Client: The target is a DNA-binding Lrp family transcriptional regulator from Rhodobacterales, possibly just one domain of it: MATCVFIQIRCKPGTTYSVADQIALREIHSELYSTSGDFDLLMKLYIPKGEDVGVYINDHLLDIEGIERSLTTMTFKVF

The starting antibody Fv, with its heavy (HC) and light (LC) chains each numbered sequentially: VH: EVKLQESGPSLVKPSQTLSLTCSVTGDSISRRFWSWIRQFPGNRLEYMGFVYRREGTTYNPSLKSRISITRDTSKNQYYLDLNSVTTEDTAVYYCANTPRGYWGQGTTVTVSS VL: DIELTQSPATLSVTPGNSVSISCRASQSVTDSNGAVYRFWYQQKSHESPRLLIKYKNKRESGIPSRFSGSGSGTDFTLSINSVETEDLAVYFCQQVYAYIITFGGGTKLEIK

The predicted pose of the binder on its target:
Amino acid sequence: MATCVFIQIRCKPGTTYSVADQIALREIHSELYSTSGDFDLLMKLYIPKGEDVGVYINDHLLDIEGIERSLTTMTFKVF
Amino acid sequence: EVKLQESGPSLVKPSQTLSLTCSVTGDSISRRFWSWIRQFPGNRLEYMGFVYRREGTTYNPSLKSRISITRDTSKNQYYLDLNSVTTEDTAVYYCANTPRGYWGQGTTVTVSS
Amino acid sequence: DIELTQSPATLSVTPGNSVSISCRASQSVTDSNGAVYRFWYQQKSHESPRLLIKYKNKRESGIPSRFSGSGSGTDFTLSINSVETEDLAVYFCQQVYAYIITFGGGTKLEIK
């Protein structure tokens, strides 16, 4: 069963749409939204079965230019 | 499972418009890149363009004056219109979401008098 | 306009040997202003292309480990270690930069 995580992404000033486009071109996300507040994007992502969550995110997301920081929220149970 | 299926005429006369439909099941066309790609005799692939989410399309510059890609989210379909075709537009036409590796079966279109 | 030059056009190999297929982009691009993503596809006779290698040289799920991608700058390579008879196909490279998508001309892999 793939693991669902939510990732809040803070982008460098002026880079939010570029970051969003790079995520879109990779098609790794289930859902991606622009948001208000301390973060600029919210991403829903399914981690493939057998993958380490931290390694997967680092390899597939965090190399994108324009990402300043991110916060990953693990999920456990769907209601 | 995501599936894409092309449909449309197999024969089109020169100077007419080639119109194709891609029907998608298993995913929403409102959220991804949905592309048209064609393959000429001799295997060469050419990316034609895509439709993306809320806004706009991006077209191969060599086709920009004669191509239109549109969608109907209520039917979960997207479309190719290629105007003013010539025999050089004879190809197999694919719809695809290429970053995830989803391709239709392809449909052969011959442009001939 | 970016062109991809793919070589060789045809490659003949004995099963068990290894091969490499290369692509070269006509101009160098950086990913500082837009990502450069590179893909490799396999196409068997009468089939649609099958994704082998996706952005950042990641192997697609379900693709055998004998397939790998590499390269930097303008040049990138698909390697097939220990070719098997089922690898008979045409192989295509693809590049995406600034929403411009370009395919290489293809390499026909023949099995001796």

Consultant: All structures and binding effects discussed here are predicted by computer, not measured at the bench.

Client: What would you expect LC V96→T to do to binding strength, if anything?

Consultant: Probably strengthen it, making this variant the incumbent. In CDR-L3, valine only grazes target L25, whereas threonine packs against it. The pose shifts: HC R53 gains hydrogen bonds to the backbone of target H29 and S30, and HC R100 to that of target E27, while HC R32, HC Y52 and LC Y37 lose contacts. The benefit may come from this repositioning.

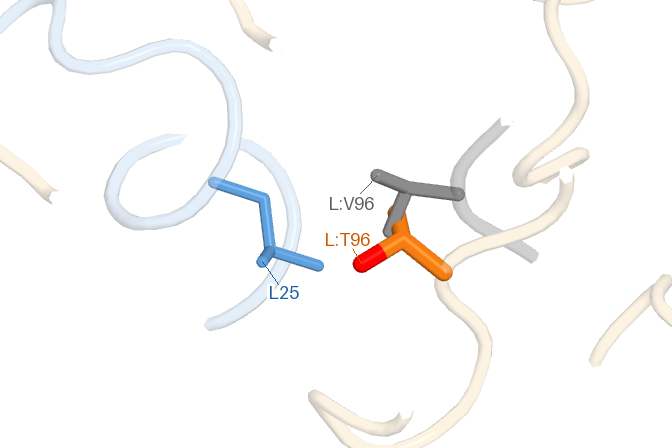
LC V96→T beside target L25, with the old side chain gray, the new one orange and the target blue. These views use one predicted model apiece and draw its polar contacts as dashes; only those that persist from model to model count as bonds in the text.

Client: Describe the predicted binding consequence of HC F33→I or two.

Consultant: Steep decline. The CDR-H1 phenylalanine lies against target L25 and E27, and its backbone hydrogen-bonds to E27. With isoleucine, no reliable complex emerges. A branched side chain presumably cannot replace the flat ring.

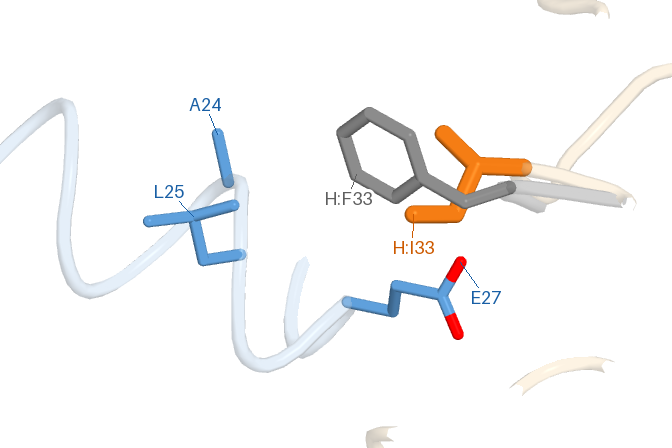
HC F33→I laid onto the incumbent's pose, with target A24, L25 and E27.

Client: Does the LC G34→V variant hold the target more tightly?

Consultant: Seemingly not; its predicted grip loosens greatly, leaving its placement uncertain. This CDR-L1 glycine only brushes target E65, so contacts explain little. The loop may need a backbone shape that valine resists.

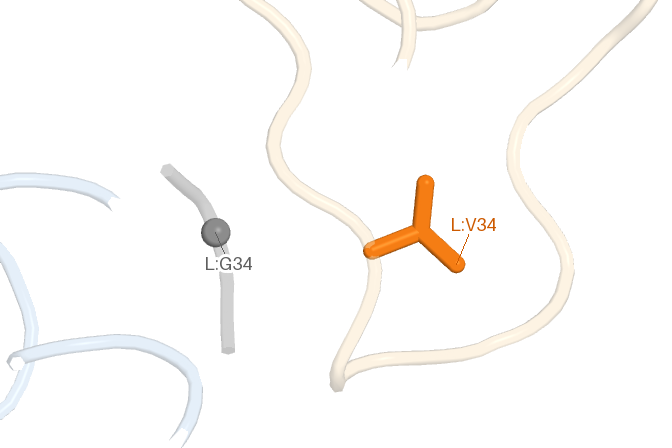
LC G34→V laid onto the incumbent's pose, with no target residue close enough to draw.

Client: What should LC Y37→H do to binding?

Consultant: Probably weaken it greatly. The CDR-L1 tyrosine rests on target Q22 and L25, and the histidine variant finds no convincing pose. The smaller, more polar ring likely covers that leucine poorly.

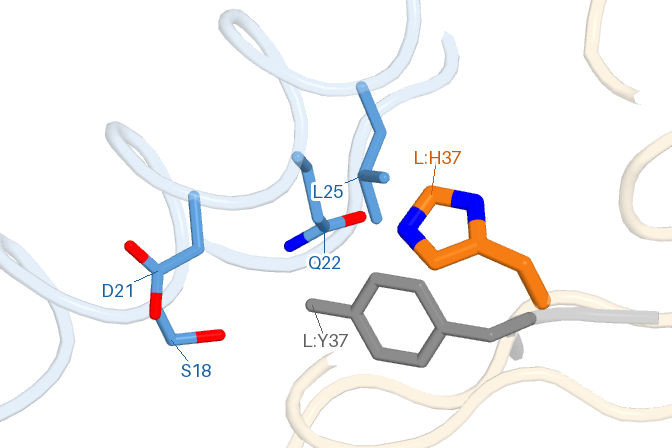
LC Y37→H with target S18, D21, Q22 and L25.

Client: What is predicted for LC T96→I?

Consultant: Decline. Isoleucine still packs against target L25, but the pose shifts. HC R53 loses its hydrogen bonds to target H29 and S30, despite new contacts from HC Y52 and LC Y37. Since threonine beats both valine and isoleucine, a small polar side chain may seat the antibody better.

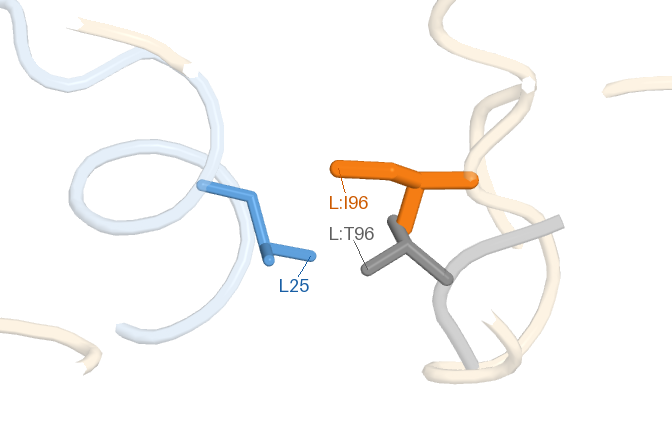
LC T96→I beside target L25.

Client: Does HC R100→K tighten the hold?

Consultant: Seemingly not; the modelled grip stays similar, and the incumbent remains. In CDR-H3, lysine keeps the hydrogen bond to the backbone of target E27 and packs against that residue, but loses arginine's salt bridge. That bridge appears dispensable.

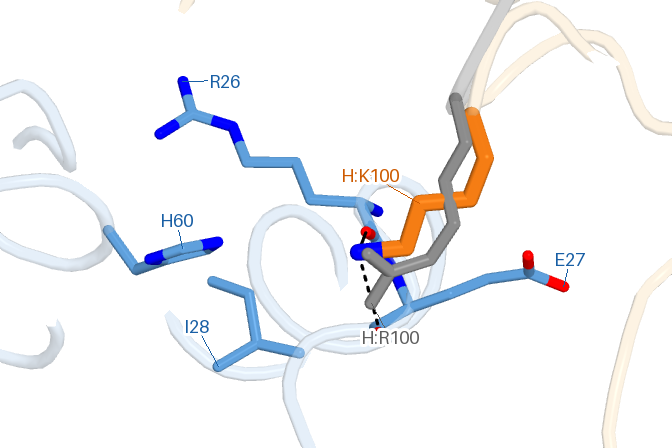
HC R100→K with target R26, E27, I28 and H60.

Client: What effect would you expect from HC Y52→T?

Consultant: Probably much weaker binding. The CDR-H2 tyrosine only skims target A24 and H29, and threonine makes no lasting contact. LC K56 gains packing against target E65, but HC F33 loses its packing against target L25, and HC P99 against target E27. The large ring may brace the residues that do the binding.

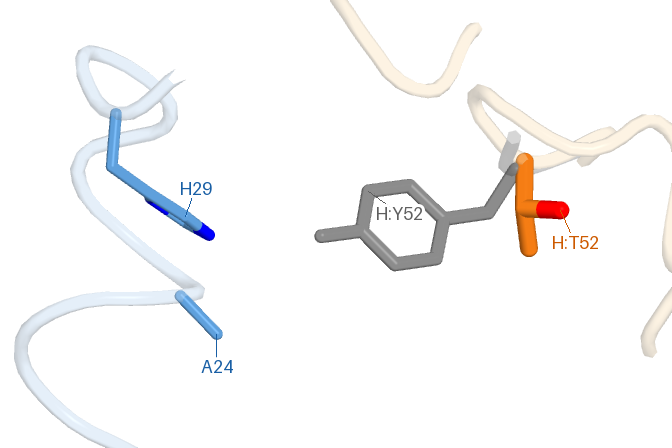
HC Y52→T with target A24 and H29.

Client: Sum up the prediction for LC Y99→D.

Consultant: Sharp decline. The CDR-L3 tyrosine hydrogen-bonds to target D21 and packs against both it and L25. Aspartate yields no dependable pose, plausibly because it removes that packing and sets one negative charge against another.

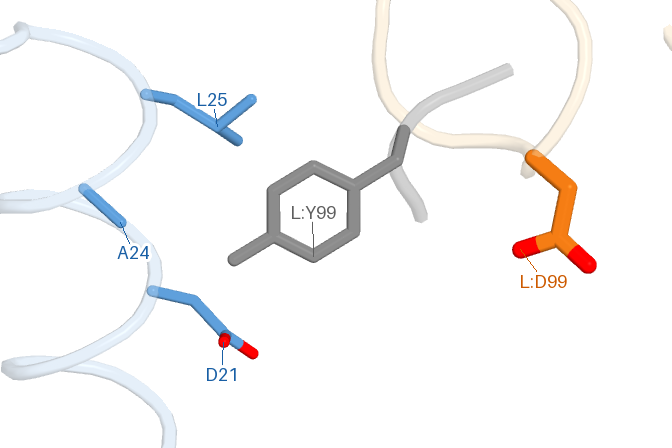
LC Y99→D laid onto the incumbent's pose, with target D21, A24 and L25.

Client: Is the hold any tighter with LC K58→E?

Consultant: Seemingly not; it is predicted to be far looser, with no settled arrangement. The CDR-L2 lysine donates a hydrogen bond to the backbone of target D59. Glutamate cannot, and target D59 and D63 probably repel it.

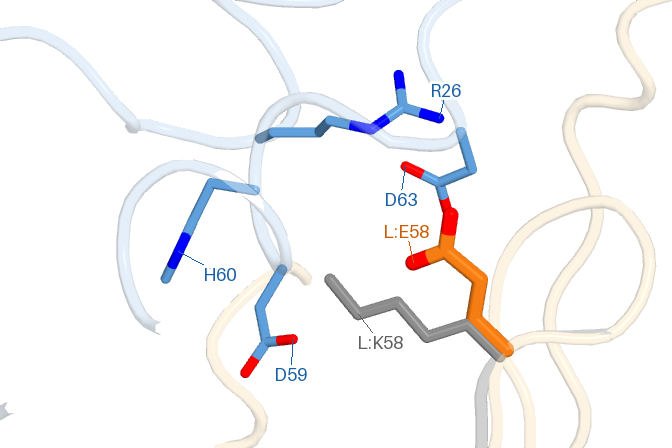
LC K58→E laid onto the incumbent's pose, with target R26, D59, H60 and D63.

Client: How would you expect LC V36→T to affect binding?

Consultant: Probably strengthen it, so it joins LC T96 in the incumbent. Neither side chain at this CDR-L1 position touches the target steadily, and LC K56 loses a salt bridge with target E65. The contacts do not explain the gain.

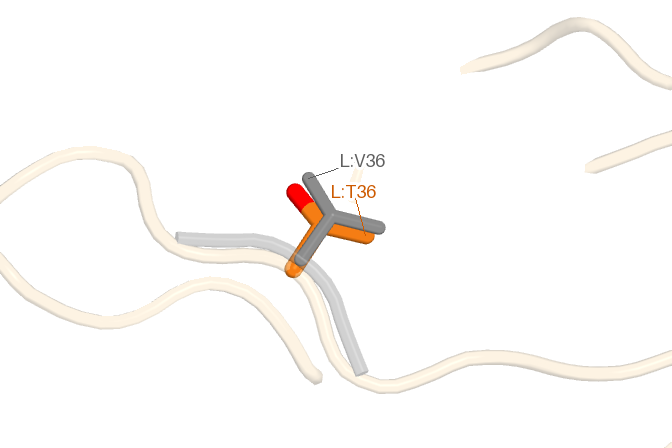
LC V36→T, with no target residue close enough to draw.

Client: Briefly, what is the computed consequence of LC A35→P?

Consultant: Severe decline. The CDR-L1 alanine sits against target Q22, while proline leaves no trustworthy pose. Its ring restricts the backbone and removes an amide hydrogen, which may distort the loop.

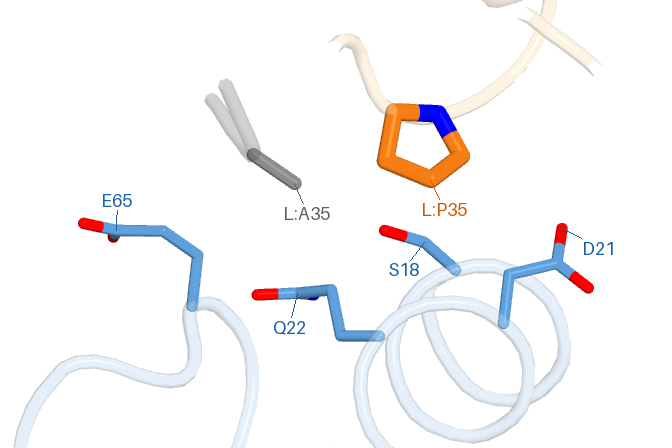
LC A35→P laid onto the incumbent's pose, with target S18, D21, Q22 and E65.

Client: Does the HC R100→Y variant grip more firmly?

Consultant: Seemingly not; the predicted grip is far weaker, and the complex becomes uncertain. Arginine offers target E27 a salt bridge and a hydrogen bond to its backbone. Given that lysine is tolerated, the site seems to want a flexible, positive side chain rather than a neutral ring.

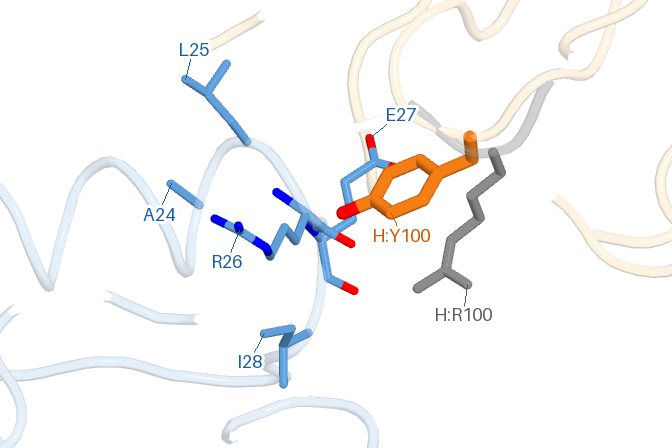
HC R100→Y laid onto the incumbent's pose, with target A24, L25, R26, E27 and I28.

Client: What do you expect LC Y99→R to do?

Consultant: Probably strengthen binding, and it is carried into the incumbent. Arginine exchanges tyrosine's hydrogen bond and packing for a salt bridge with target D21. Elsewhere, LC Y55 gains a hydrogen bond to target R26, LC A35 packs against target E65, and HC R100 trades its salt bridge with target E27 for packing. Together with the aspartate result, this suggests that opposite charge is what suits D21.

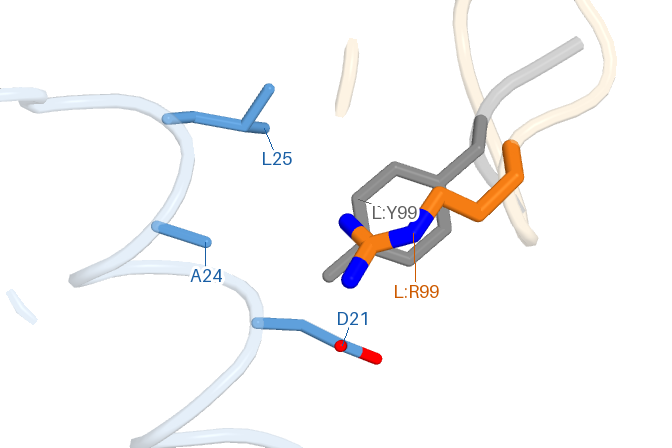
LC Y99→R with target D21, A24 and L25.

Client: What binding change is predicted for LC Y55→F?

Consultant: None. The incumbent stays. In CDR-L2, phenylalanine keeps the packing against target L25 and R26 but gives up the hydrogen bond to R26, and LC A35 loses its packing against target E65. The ring appears to matter more than its hydroxyl.

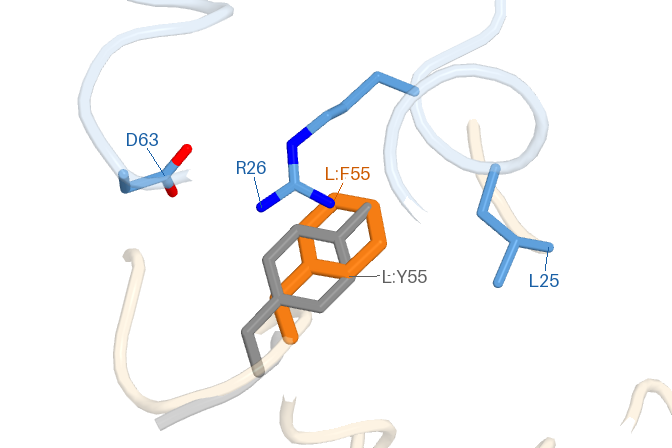
LC Y55→F with target L25, R26 and D63.

Client: Does HC F33→M hold on more tightly?

Consultant: Seemingly not; its modelled grip loosens. Methionine retains the backbone hydrogen bond to target E27 but loses the ring's packing against A24 and E27. HC R53 and LC Y55 also lose hydrogen bonds, though HC R100 gains one to the backbone of target R26. As with isoleucine, being hydrophobic seems insufficient.

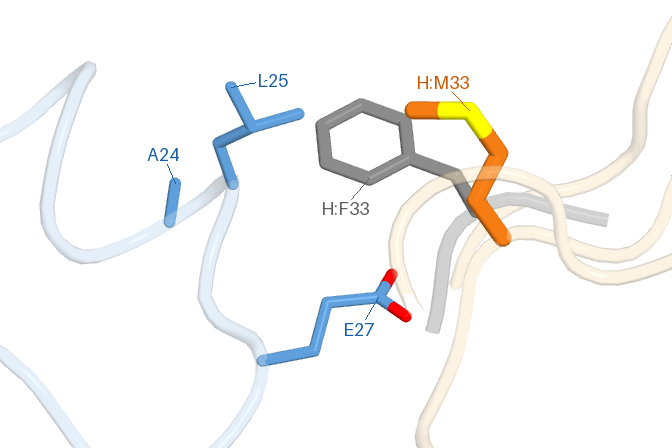
HC F33→M with target A24, L25 and E27.

Client: Which design comes out best overall?

Consultant: The one carrying LC V36→T/V96→T/Y99→R, predicted to bind far better than the start, with a confidently modelled interface: VH: EVKLQESGPSLVKPSQTLSLTCSVTGDSISRRFWSWIRQFPGNRLEYMGFVYRREGTTYNPSLKSRISITRDTSKNQYYLDLNSVTTEDTAVYYCANTPRGYWGQGTTVTVSS VL: DIELTQSPATLSVTPGNSVSISCRASQSVTDSNGATYRFWYQQKSHESPRLLIKYKNKRESGIPSRFSGSGSGTDFTLSINSVETEDLAVYFCQQTYARIITFGGGTKLEIK

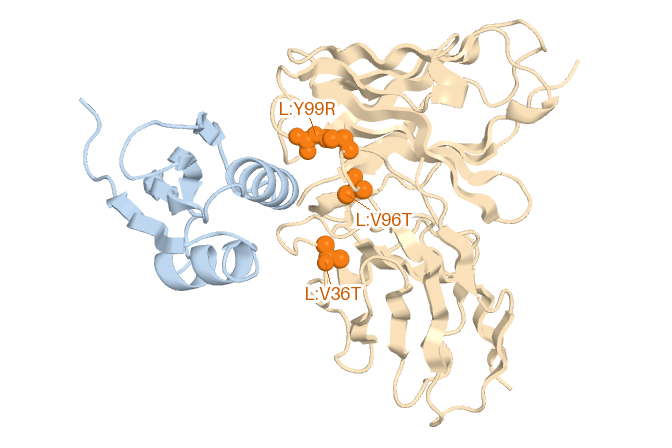
The final complex, with the target pale blue, the binder pale orange and side chains that differ from the start as orange spheres.

Client: So what does this target want from a binder?

Consultant: The predictions favor a hold centered on target L25 and E27. Around L25 they favor aromatic rings, with tyrosine at LC 37 and tyrosine or phenylalanine at LC 55, plus threonine at LC 96. Target E27 is met by phenylalanine at HC 33 and arginine or lysine at HC 100, supported by HC R32, N97 and P99. Alongside, HC R53 hydrogen-bonds to target H29 and S30, and LC D31 and N33 to target S18, though these positions are untested.

The target's acidic patches favor positive partners: arginine at LC 99 for D21, and lysine at LC 58 for D59 and D63. Positions with little direct contact matter too, favoring tyrosine at HC 52, glycine at LC 34 and threonine at LC 36. The predictions argue against acids facing the acidic patches, aliphatic replacements for HC F33, histidine at LC 37, tyrosine at HC 100, larger hydrophobic side chains at LC 96, and valine at LC 34 or proline at LC 35.